Engineering an antibody Fv against the HMA domain of copper-transporting ATPase 1

A histidine stands where a loop turns into a helix on the HMA domain of rat copper-transporting ATPase 1. This residue and the nearby loops and strands form the site for a designed antibody Fv. All structures and binding effects described here are predicted rather than measured.

Target sequence: VLLKMRVEGMTCHSCTSTIEGKVGKLQGVQRIKVSLDNQEATIVYQPHLITAEEIKKQIEAVGFPAF

Starting Fv: VH: QVQLVQSGAEVKKPGSSVKVSCKASGGTSRKHYDSWVRQAPGQGLEYLGWILPVYGLTKYNEKFKGRVTITADKSTSTAYMELSSLRSEDTAVYYCARHLRSEKNPSFSLNYWGQGTMVTVSS VL: DVVMTQSPLSLPVTLGQPASISCRSSQSLQSSDGNNYLYWFQQRPGQSPRRLIYKASNRDSGVPDRFSGSGSGTDFTLKISRVEAEDVGVYYCMQNMEEPYTFGQGTKLEIK

Folding the sequences together gives this model.
């Protein structure tokens, strides 16, 4: 399943790597790409292993509101 | 066509606080960032932090942790920077700068700058 | 913090001649997307900074084509092909690869 989330508060490029690293290692997340210019994360995940709400929670735990 | 207009110059004593305002006018993204940068006389530029007013989210350069507070009033399109426990080293011109969050902005950086506010800290 | 080092710090130039300003970062500003998160600003005497170049080599709207940026990784250059009187001021490089944003010390360009 493909998920696109708006991610706010990213003002430097290394923020994207931090989010990608944290979310990308979660069980059920197959792929993540985070764009500074678009303020957006694109995630491919397996919904029987992880929910969109848990992915959102993990991005927000890094420090960035996600919608 | 964003124009940023800052409050006037201030003279302060050591140990006091200063609050500088930055009012935006003309064109507007609803999801902009307001950043603050300072420049001591004859010196380079130093980044202080930012606010994303729509969500009230802030981040500060740790160098100024505990002394800088950035706020915003969305109804008046005005951002504020307050620096406390002033020292003579804080004498500088303080600039606000704005990032516009937009699909048409080719890069996320400091596009628009206010005119600067001189803050002089002297005994 | 990423340290940005500019050279020269003072650059007297004859009107109509080229100018070149170097900026070096303490760590790579190039990401896996191929972009370099390096910016150039111009500050004319008595004025606020103005962004000239974004992502190392792209001119902002309204910036004359005599300005060009180049470089990648840790080494970057701003060039002015033919210096004009209005180019007097201080030039800063800045990175936003990491927070906090950091600037070079500035290069003061003067007409001699």
């Amino acid at each position: 399943v493909l998920l696109k989330m708006r991610v706010e508060g990213m003002t430097c490029h290394s923020c994207t790597s931090t989010i990608e690293g944290k979310v990308g290692k979660l069980q059920g997340v197959q792929r993540i790409k985070v764009s500074l210019d678009n303020q957006e994360a694109t995630i491919v995940y397996q919904p029987h292993l992880i929910t969109a709400e848990e992915i959102k929670k993990q991005i927000e735990a890094v420090g960035f509101p996600a919608f | 066509q964003v124009q940023l207009v800052q409050s006037g110059a201030e003279v302060k004593k050591p140990g006091s606080s200063v609050k500088v305002s930055c009012k935006a006018s003309g064109g507007t993204s609803r999801k902009h960032y307001d950043s603050w940068v300072r420049q001591a006389p004859g010196q380079g530029l130093e980044y202080l932090g930012w606010i994303l007013p729509v969500y009230g989210l802030t981040k500060y350069n740790e160098k100024f942790k505990g002394r800088v507070t950035i706020t915003a009033d969305k109804s008046t399109s005005t951002a504020y920077m307050e620096l406390s426990s002033l020292r003579s080293e804080d004498t500088a011109v303080y600039y606000c700068a704005r990032h516009l969050r937009s699909e048409k902005n080719p890069s996320f950086s400091l596009n628009y700058w206010g005119q600067g506010t001189m803050v002089t800290v002297s005994s | 913090d990423v340290v940005m080092t500019q050279s020269p710090l003072s650059l007297p130039v004859t009107l109509g001649q080229p100018a070149s300003i170097s900026c070096r970062s303490s760590q790579s500003l190039q990401s896996s997307d191929g972009n370099n998160y390096l910016y150039w600003f111009q500050q004319r005497p008595g004025q606020s900074p103005r962004r000239l170049i974004y992502k190392a080599s792209n001119r902002d709207s309204g910036v004359p084509d005599r300005f060009s940026g180049s470089g990648s990784g840790t080494d970057f250059t701003l060039k002015i092909s033919r210096v004009e009187a209005e180019d007097v001021g201080v030039y800063y490089c800045m990175q936003n690869m990491e927070e906090p944003y950091t600037f070079g010390q500035g290069t003061k360009l003067e007409i001699k």

Numbering is sequential along each chain. Binder residues are marked HC (heavy chain) or LC (light chain), and unmarked residues belong to the target. Initially, the LC surrounds His13, while the HC covers Thr11 and the oppositely charged pair Arg6 and Glu8. Each trial starts from the best design so far, called the parent, and is compared with it.

Trial 1 makes LC M97W in CDR-L3, where methionine rests against His13 and forms backbone hydrogen bonds with His13 and Ser14. Predicted affinity is higher, and the variant becomes the parent. Tryptophan keeps the backbone pairing, and its broad ring may suit the imidazole better than a flexible chain does. Nearby, LC Ser31 and LC Tyr37 lose their hydrogen bonds to His13.

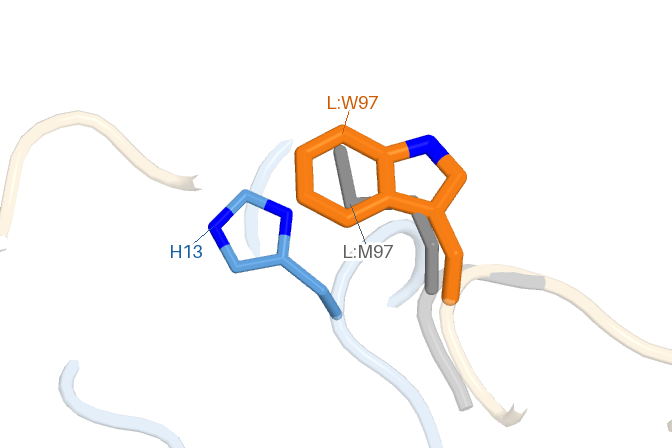
LC M97W beside His13, with the old side chain in gray, the new one in orange and the target in blue. Here and below, any dashes link polar atoms that lie close in one sampled model; the text follows the consensus of the predictions, so the two can differ.

Trial 2 combines HC Y33Q, HC L52S and LC Y101N. HC Tyr33 lies against Gly9 and Thr11 and bonds to the Gly9 backbone, HC Leu52 grazes Glu8 and Gly9, and LC Tyr101 packs against and bonds to Thr11. Here the mutations lower predicted binding, and the parent stays. The complex cannot be modelled with confidence, so the new contacts are unknown. Shrinking three side chains around one loop plausibly removes too much support.

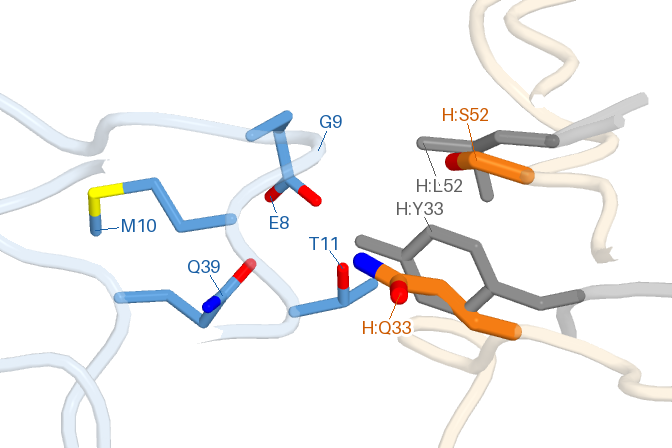
HC Y33Q and HC L52S with Glu8, Gly9, Met10, Thr11 and Gln39.

Trial 3 pairs HC Y55R in CDR-H2 with LC Y101Q in CDR-L3. The first tyrosine touches Glu8 and Phe67, and the second holds Thr11. Following these mutations, the Fv is predicted to bind far more tightly, and both are kept. HC Arg55 preserves the packing and adds a salt bridge to Glu8, while LC Gln101 retains the bond to the Thr11 backbone. The salt bridge may outweigh repulsion from Arg6, although neither mutation is tested alone.

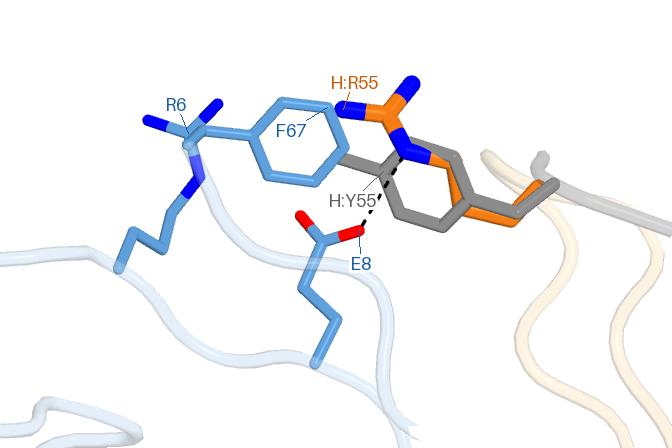
HC Y55R with Arg6, Glu8 and Phe67.

Trial 4 introduces HC W50Y in CDR-H2, with HC P106L and HC F108Y in CDR-H3. The tryptophan covers Gly9 and Thr11 and bonds to Thr11, and the proline brushes Asp37. The phenylalanine touches Thr11 and Leu36 while its backbone bonds to Asp37. This variant is expected to be less able to bind and is dropped. HC Tyr50 bonds to Gly9 instead of Thr11, HC Leu106 finds no lasting contact, and HC Tyr108 touches Asp37 but loses the backbone bond. The original aromatics may simply fit better.

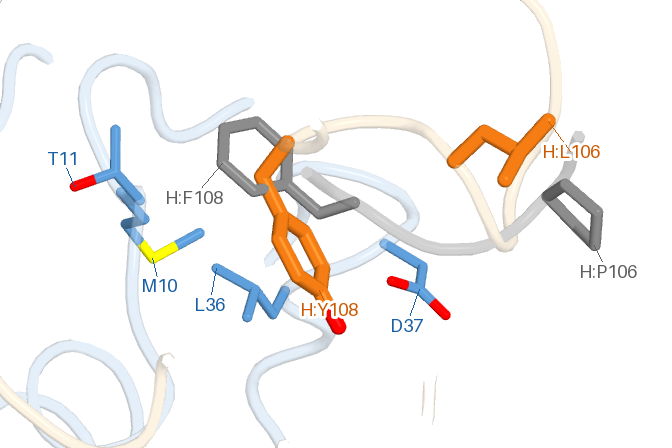
HC F108Y and HC P106L with Met10, Thr11, Leu36 and Asp37.

Trial 5 makes LC N96Y in CDR-L3. The asparagine sits against Cys12 and bonds to the backbones of Thr11 and His13. Computed affinity is far lower, so the parent stays. Tyrosine still reaches Thr11 and Cys12, but the His13 bond disappears, as do HC bonds to Asp37 and Asn38. The ring is probably too bulky here and shifts the target across the interface.

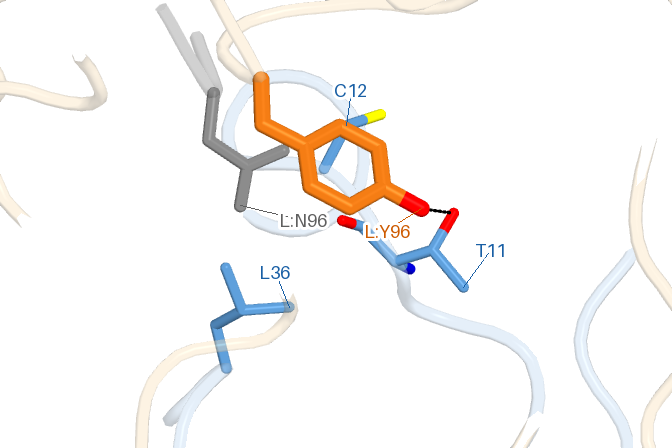
LC N96Y with Thr11, Cys12 and Leu36.

Trial 6 makes HC K31R in CDR-H1, where lysine lies near the similarly charged Arg6. Here the mutation raises predicted binding and is carried forward. Arginine packs against Arg6 and forms a salt bridge with Glu8. Its longer reach and flat, delocalized guanidinium group likely suit this patch of mixed charge.

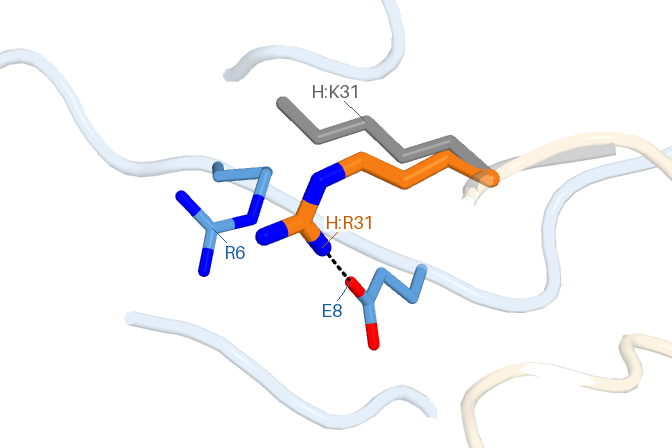
HC K31R with Arg6 and Glu8.

Trial 7 makes LC A56G at a CDR-L2 position with no persistent target contact. Following this mutation, the Fv is expected to bind about as tightly as the parent, which is retained. Glycine also stays clear of the target, and the loss of LC Ser31 packing against His13 appears to cost little.

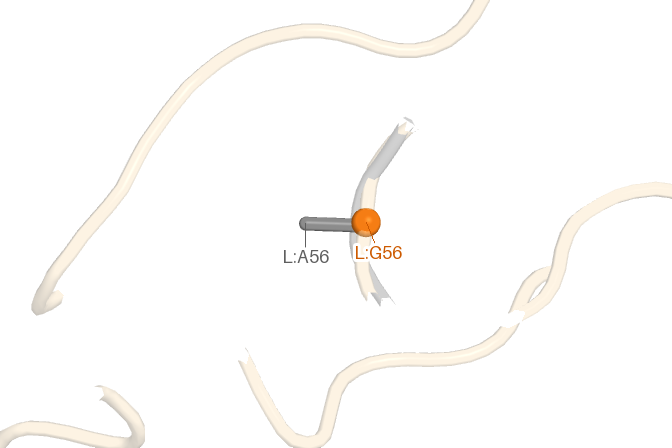
LC A56G, with no target residue near enough to show.

Trial 8 combines HC R30S and LC Q101K. The CDR-H1 arginine has no stable partner on the target, and the glutamine bonds to the Thr11 backbone. The variant is predicted to be about as able to bind as the parent and is not adopted. HC Ser30 remains out of contact, and LC Lys101 keeps the bond, suggesting that either long hydrogen-bond donor can serve.

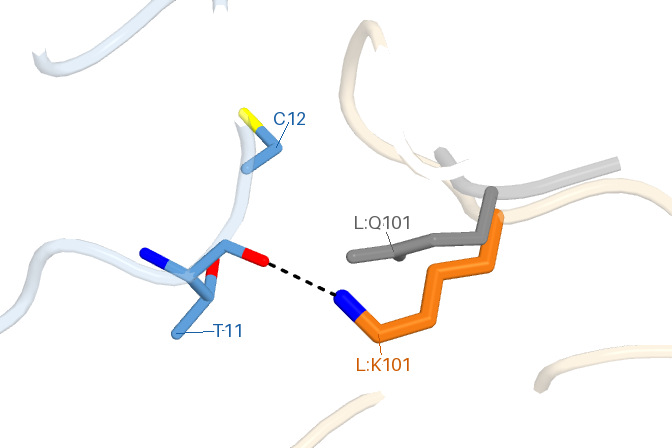
LC Q101K with Thr11 and Cys12.

Trial 9 introduces HC H99D and HC K104E in CDR-H3, with LC D33E in CDR-L1. Of the old residues, only LC Asp33 engages the target, through a salt bridge to Lys33. Modelled affinity is lower, and the parent stays. The bridge survives, and neither new HC acid makes steady contact. However, HC Phe108 loses its bond to Asp37 and HC Arg101 shifts its Asn38 bond to the backbone, so the added negative charge may disturb CDR-H3.

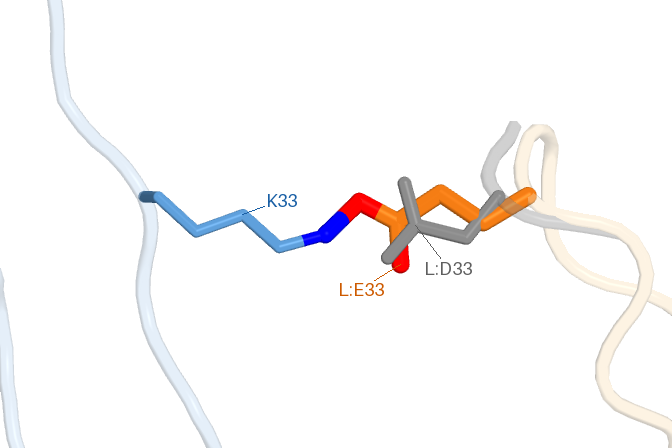
LC D33E with target Lys33.

Trial 10 combines HC R101K, LC S31T and LC Q101K. The CDR-H3 arginine bonds to Asn38 and the Asp37 backbone, the CDR-L1 serine touches His13, and the glutamine bonds to the Thr11 backbone. Here the mutations raise computed binding, and all three are kept. HC Lys101 gives up the Asp37 bond but both packs against and bonds to Asn38, while the LC contacts persist. A closer fit at Asn38 may help, but the individual contributions cannot be separated.

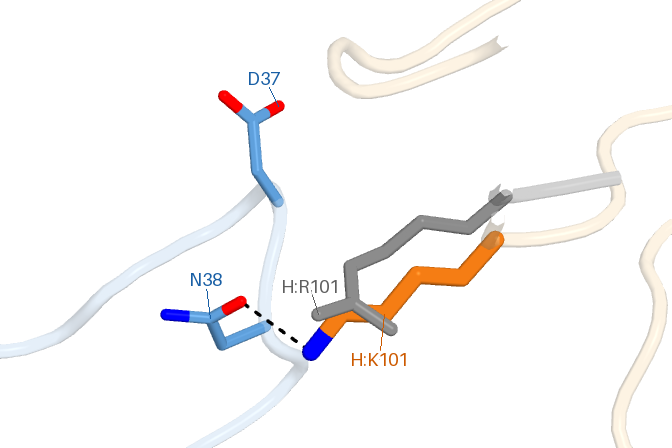
HC R101K with Asp37 and Asn38.

Trial 11 introduces HC R31Q, HC V54H and LC E98W. The arginine leans on Arg6, the CDR-H2 valine skims Glu8, and the CDR-L3 glutamate lightly contacts Cys12 and Ser14. Following these mutations, the Fv is predicted to bind far less tightly, and the parent stays. HC Gln31 only grazes Arg6 and Glu8, HC His54 remains marginal, and LC Trp98 packs against Ser14. Losing the arginine may contribute, although these contacts do not fully explain so large a drop.

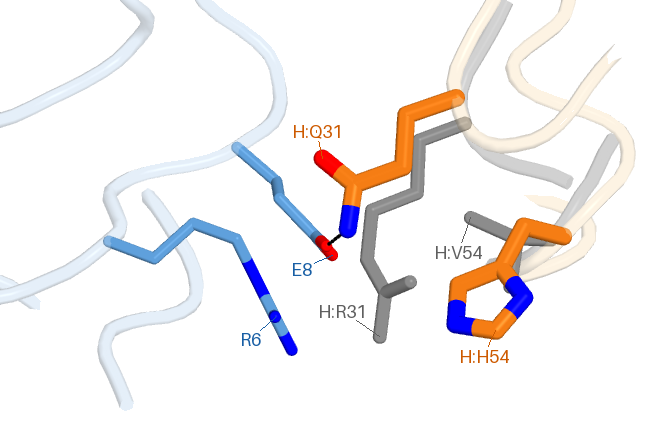
HC R31Q and HC V54H with Arg6 and Glu8.

Trial 12 combines HC R31K, LC Y37F and LC K101V, whose old residues contact Arg6, His13 and the Thr11 backbone, respectively. The variant is expected to be less able to bind and is dropped. HC Lys31 still touches Arg6, and LC Phe37 touches His13 and Leu36, but LC Val101 merely brushes Cys12. Valine's side chain cannot donate the bond to Thr11, a plausible cost alongside the reversal of HC K31R.

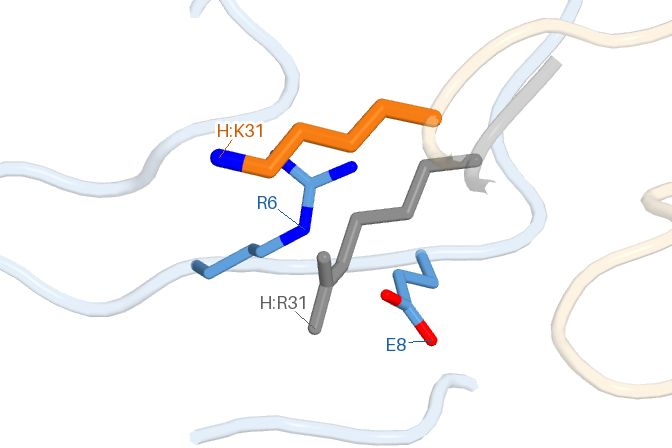
HC R31K with Arg6 and Glu8.

Trial 13 makes HC S107D and HC S109T in CDR-H3. The first serine bonds to Asp37, and the second has no lasting target contact. Predicted affinity is higher, and both mutations join the parent. HC Asp107 trades the hydrogen bond for a like charge near Asp37, HC Thr109 just reaches Asp37, and HC Phe108 loses its packing against Thr11. The contacts do not explain this gain.

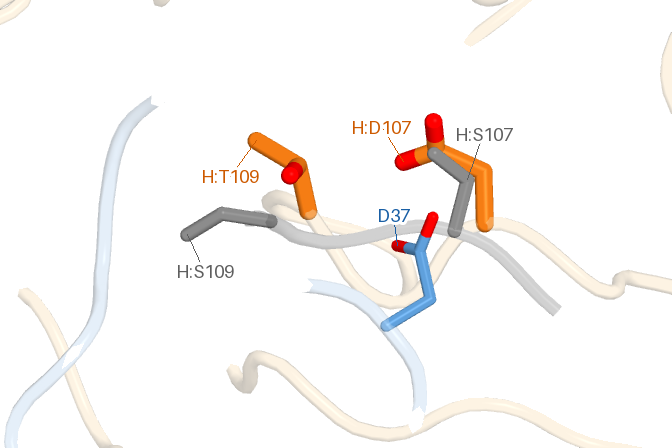
HC S107D and HC S109T with Asp37.

Trial 14 tests LC Y37F alone, where the CDR-L1 tyrosine lies against His13. Here the mutation keeps predicted binding roughly steady, and the parent is retained. Phenylalanine makes the same contact, suggesting that the hydroxyl adds little in this setting.

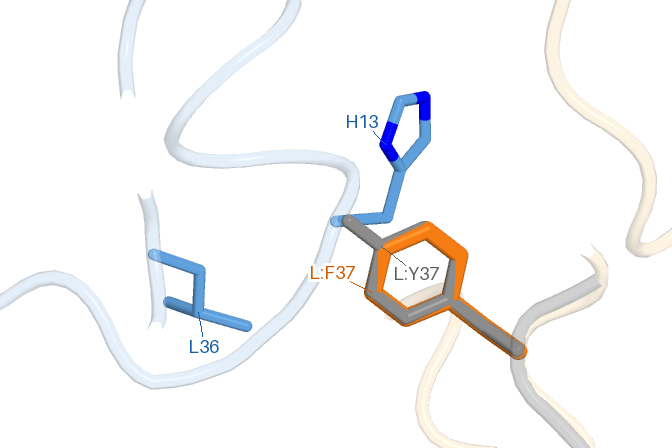
LC Y37F with His13 and Leu36.

Trial 15 makes HC T109D, replacing the threonine that grazes Asp37. Following this mutation, the Fv is expected to bind less tightly, so threonine stays. The new carboxylate lies near Asp37 and probably repels it. Since HC Asp107 is tolerated near the same residue, any such penalty seems to depend on position or on accumulated charge.

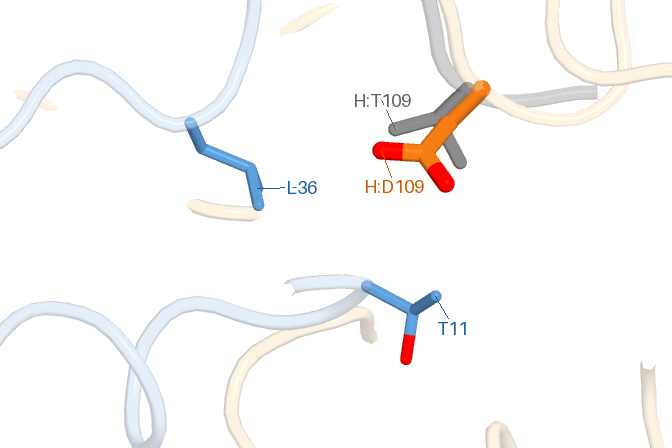
HC T109D with Thr11 and Leu36.

The best design comes from trial 13 and is predicted to bind far better than the starting Fv. It carries HC K31R, Y55R, R101K, S107D and S109T, together with LC S31T, M97W and Y101K, and its interface is modelled with confidence.

Final Fv: VH: QVQLVQSGAEVKKPGSSVKVSCKASGGTSRRHYDSWVRQAPGQGLEYLGWILPVRGLTKYNEKFKGRVTITADKSTSTAYMELSSLRSEDTAVYYCARHLKSEKNPDFTLNYWGQGTMVTVSS VL: DVVMTQSPLSLPVTLGQPASISCRSSQSLQTSDGNNYLYWFQQRPGQSPRRLIYKASNRDSGVPDRFSGSGSGTDFTLKISRVEAEDVGVYYCMQNWEEPKTFGQGTKLEIK

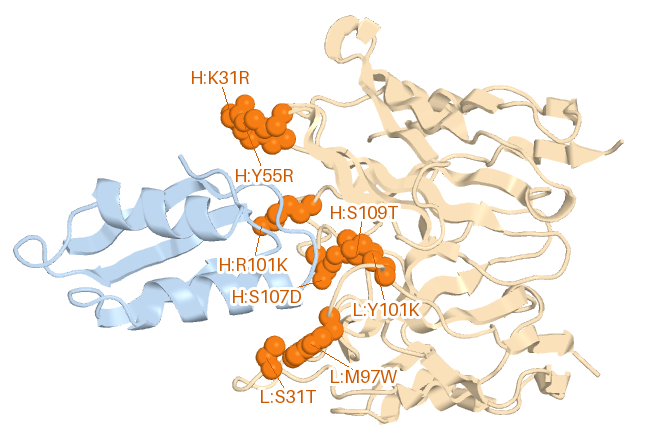
The final complex, with the target in pale blue, the binder in pale orange and the side chains that differ from the start as orange spheres.

Against this target, the predictions favor arginines at HC 31 and HC 55, where they can pair with Glu8 while packing against its neighbors. Around His13 they favor tryptophan at LC 97 and a compact asparagine at LC 96, with either tyrosine or phenylalanine at LC 37. The loop from Gly9 to Thr11 appears best served by HC Tyr33, HC Trp50 and a long hydrogen-bond donor at LC 101, although that evidence comes from combined mutations. HC Lys101, HC Phe108 and LC Lys55 hold the stretch from Leu36 to Asn38 through hydrogen bonds, packing and a salt bridge. The predictions disfavor a bulky ring at LC 96, an acid at HC 109, and combinations that shrink the side chains around Thr11, remove HC Arg31 or break the CDR-H3 backbone bond to Asp37.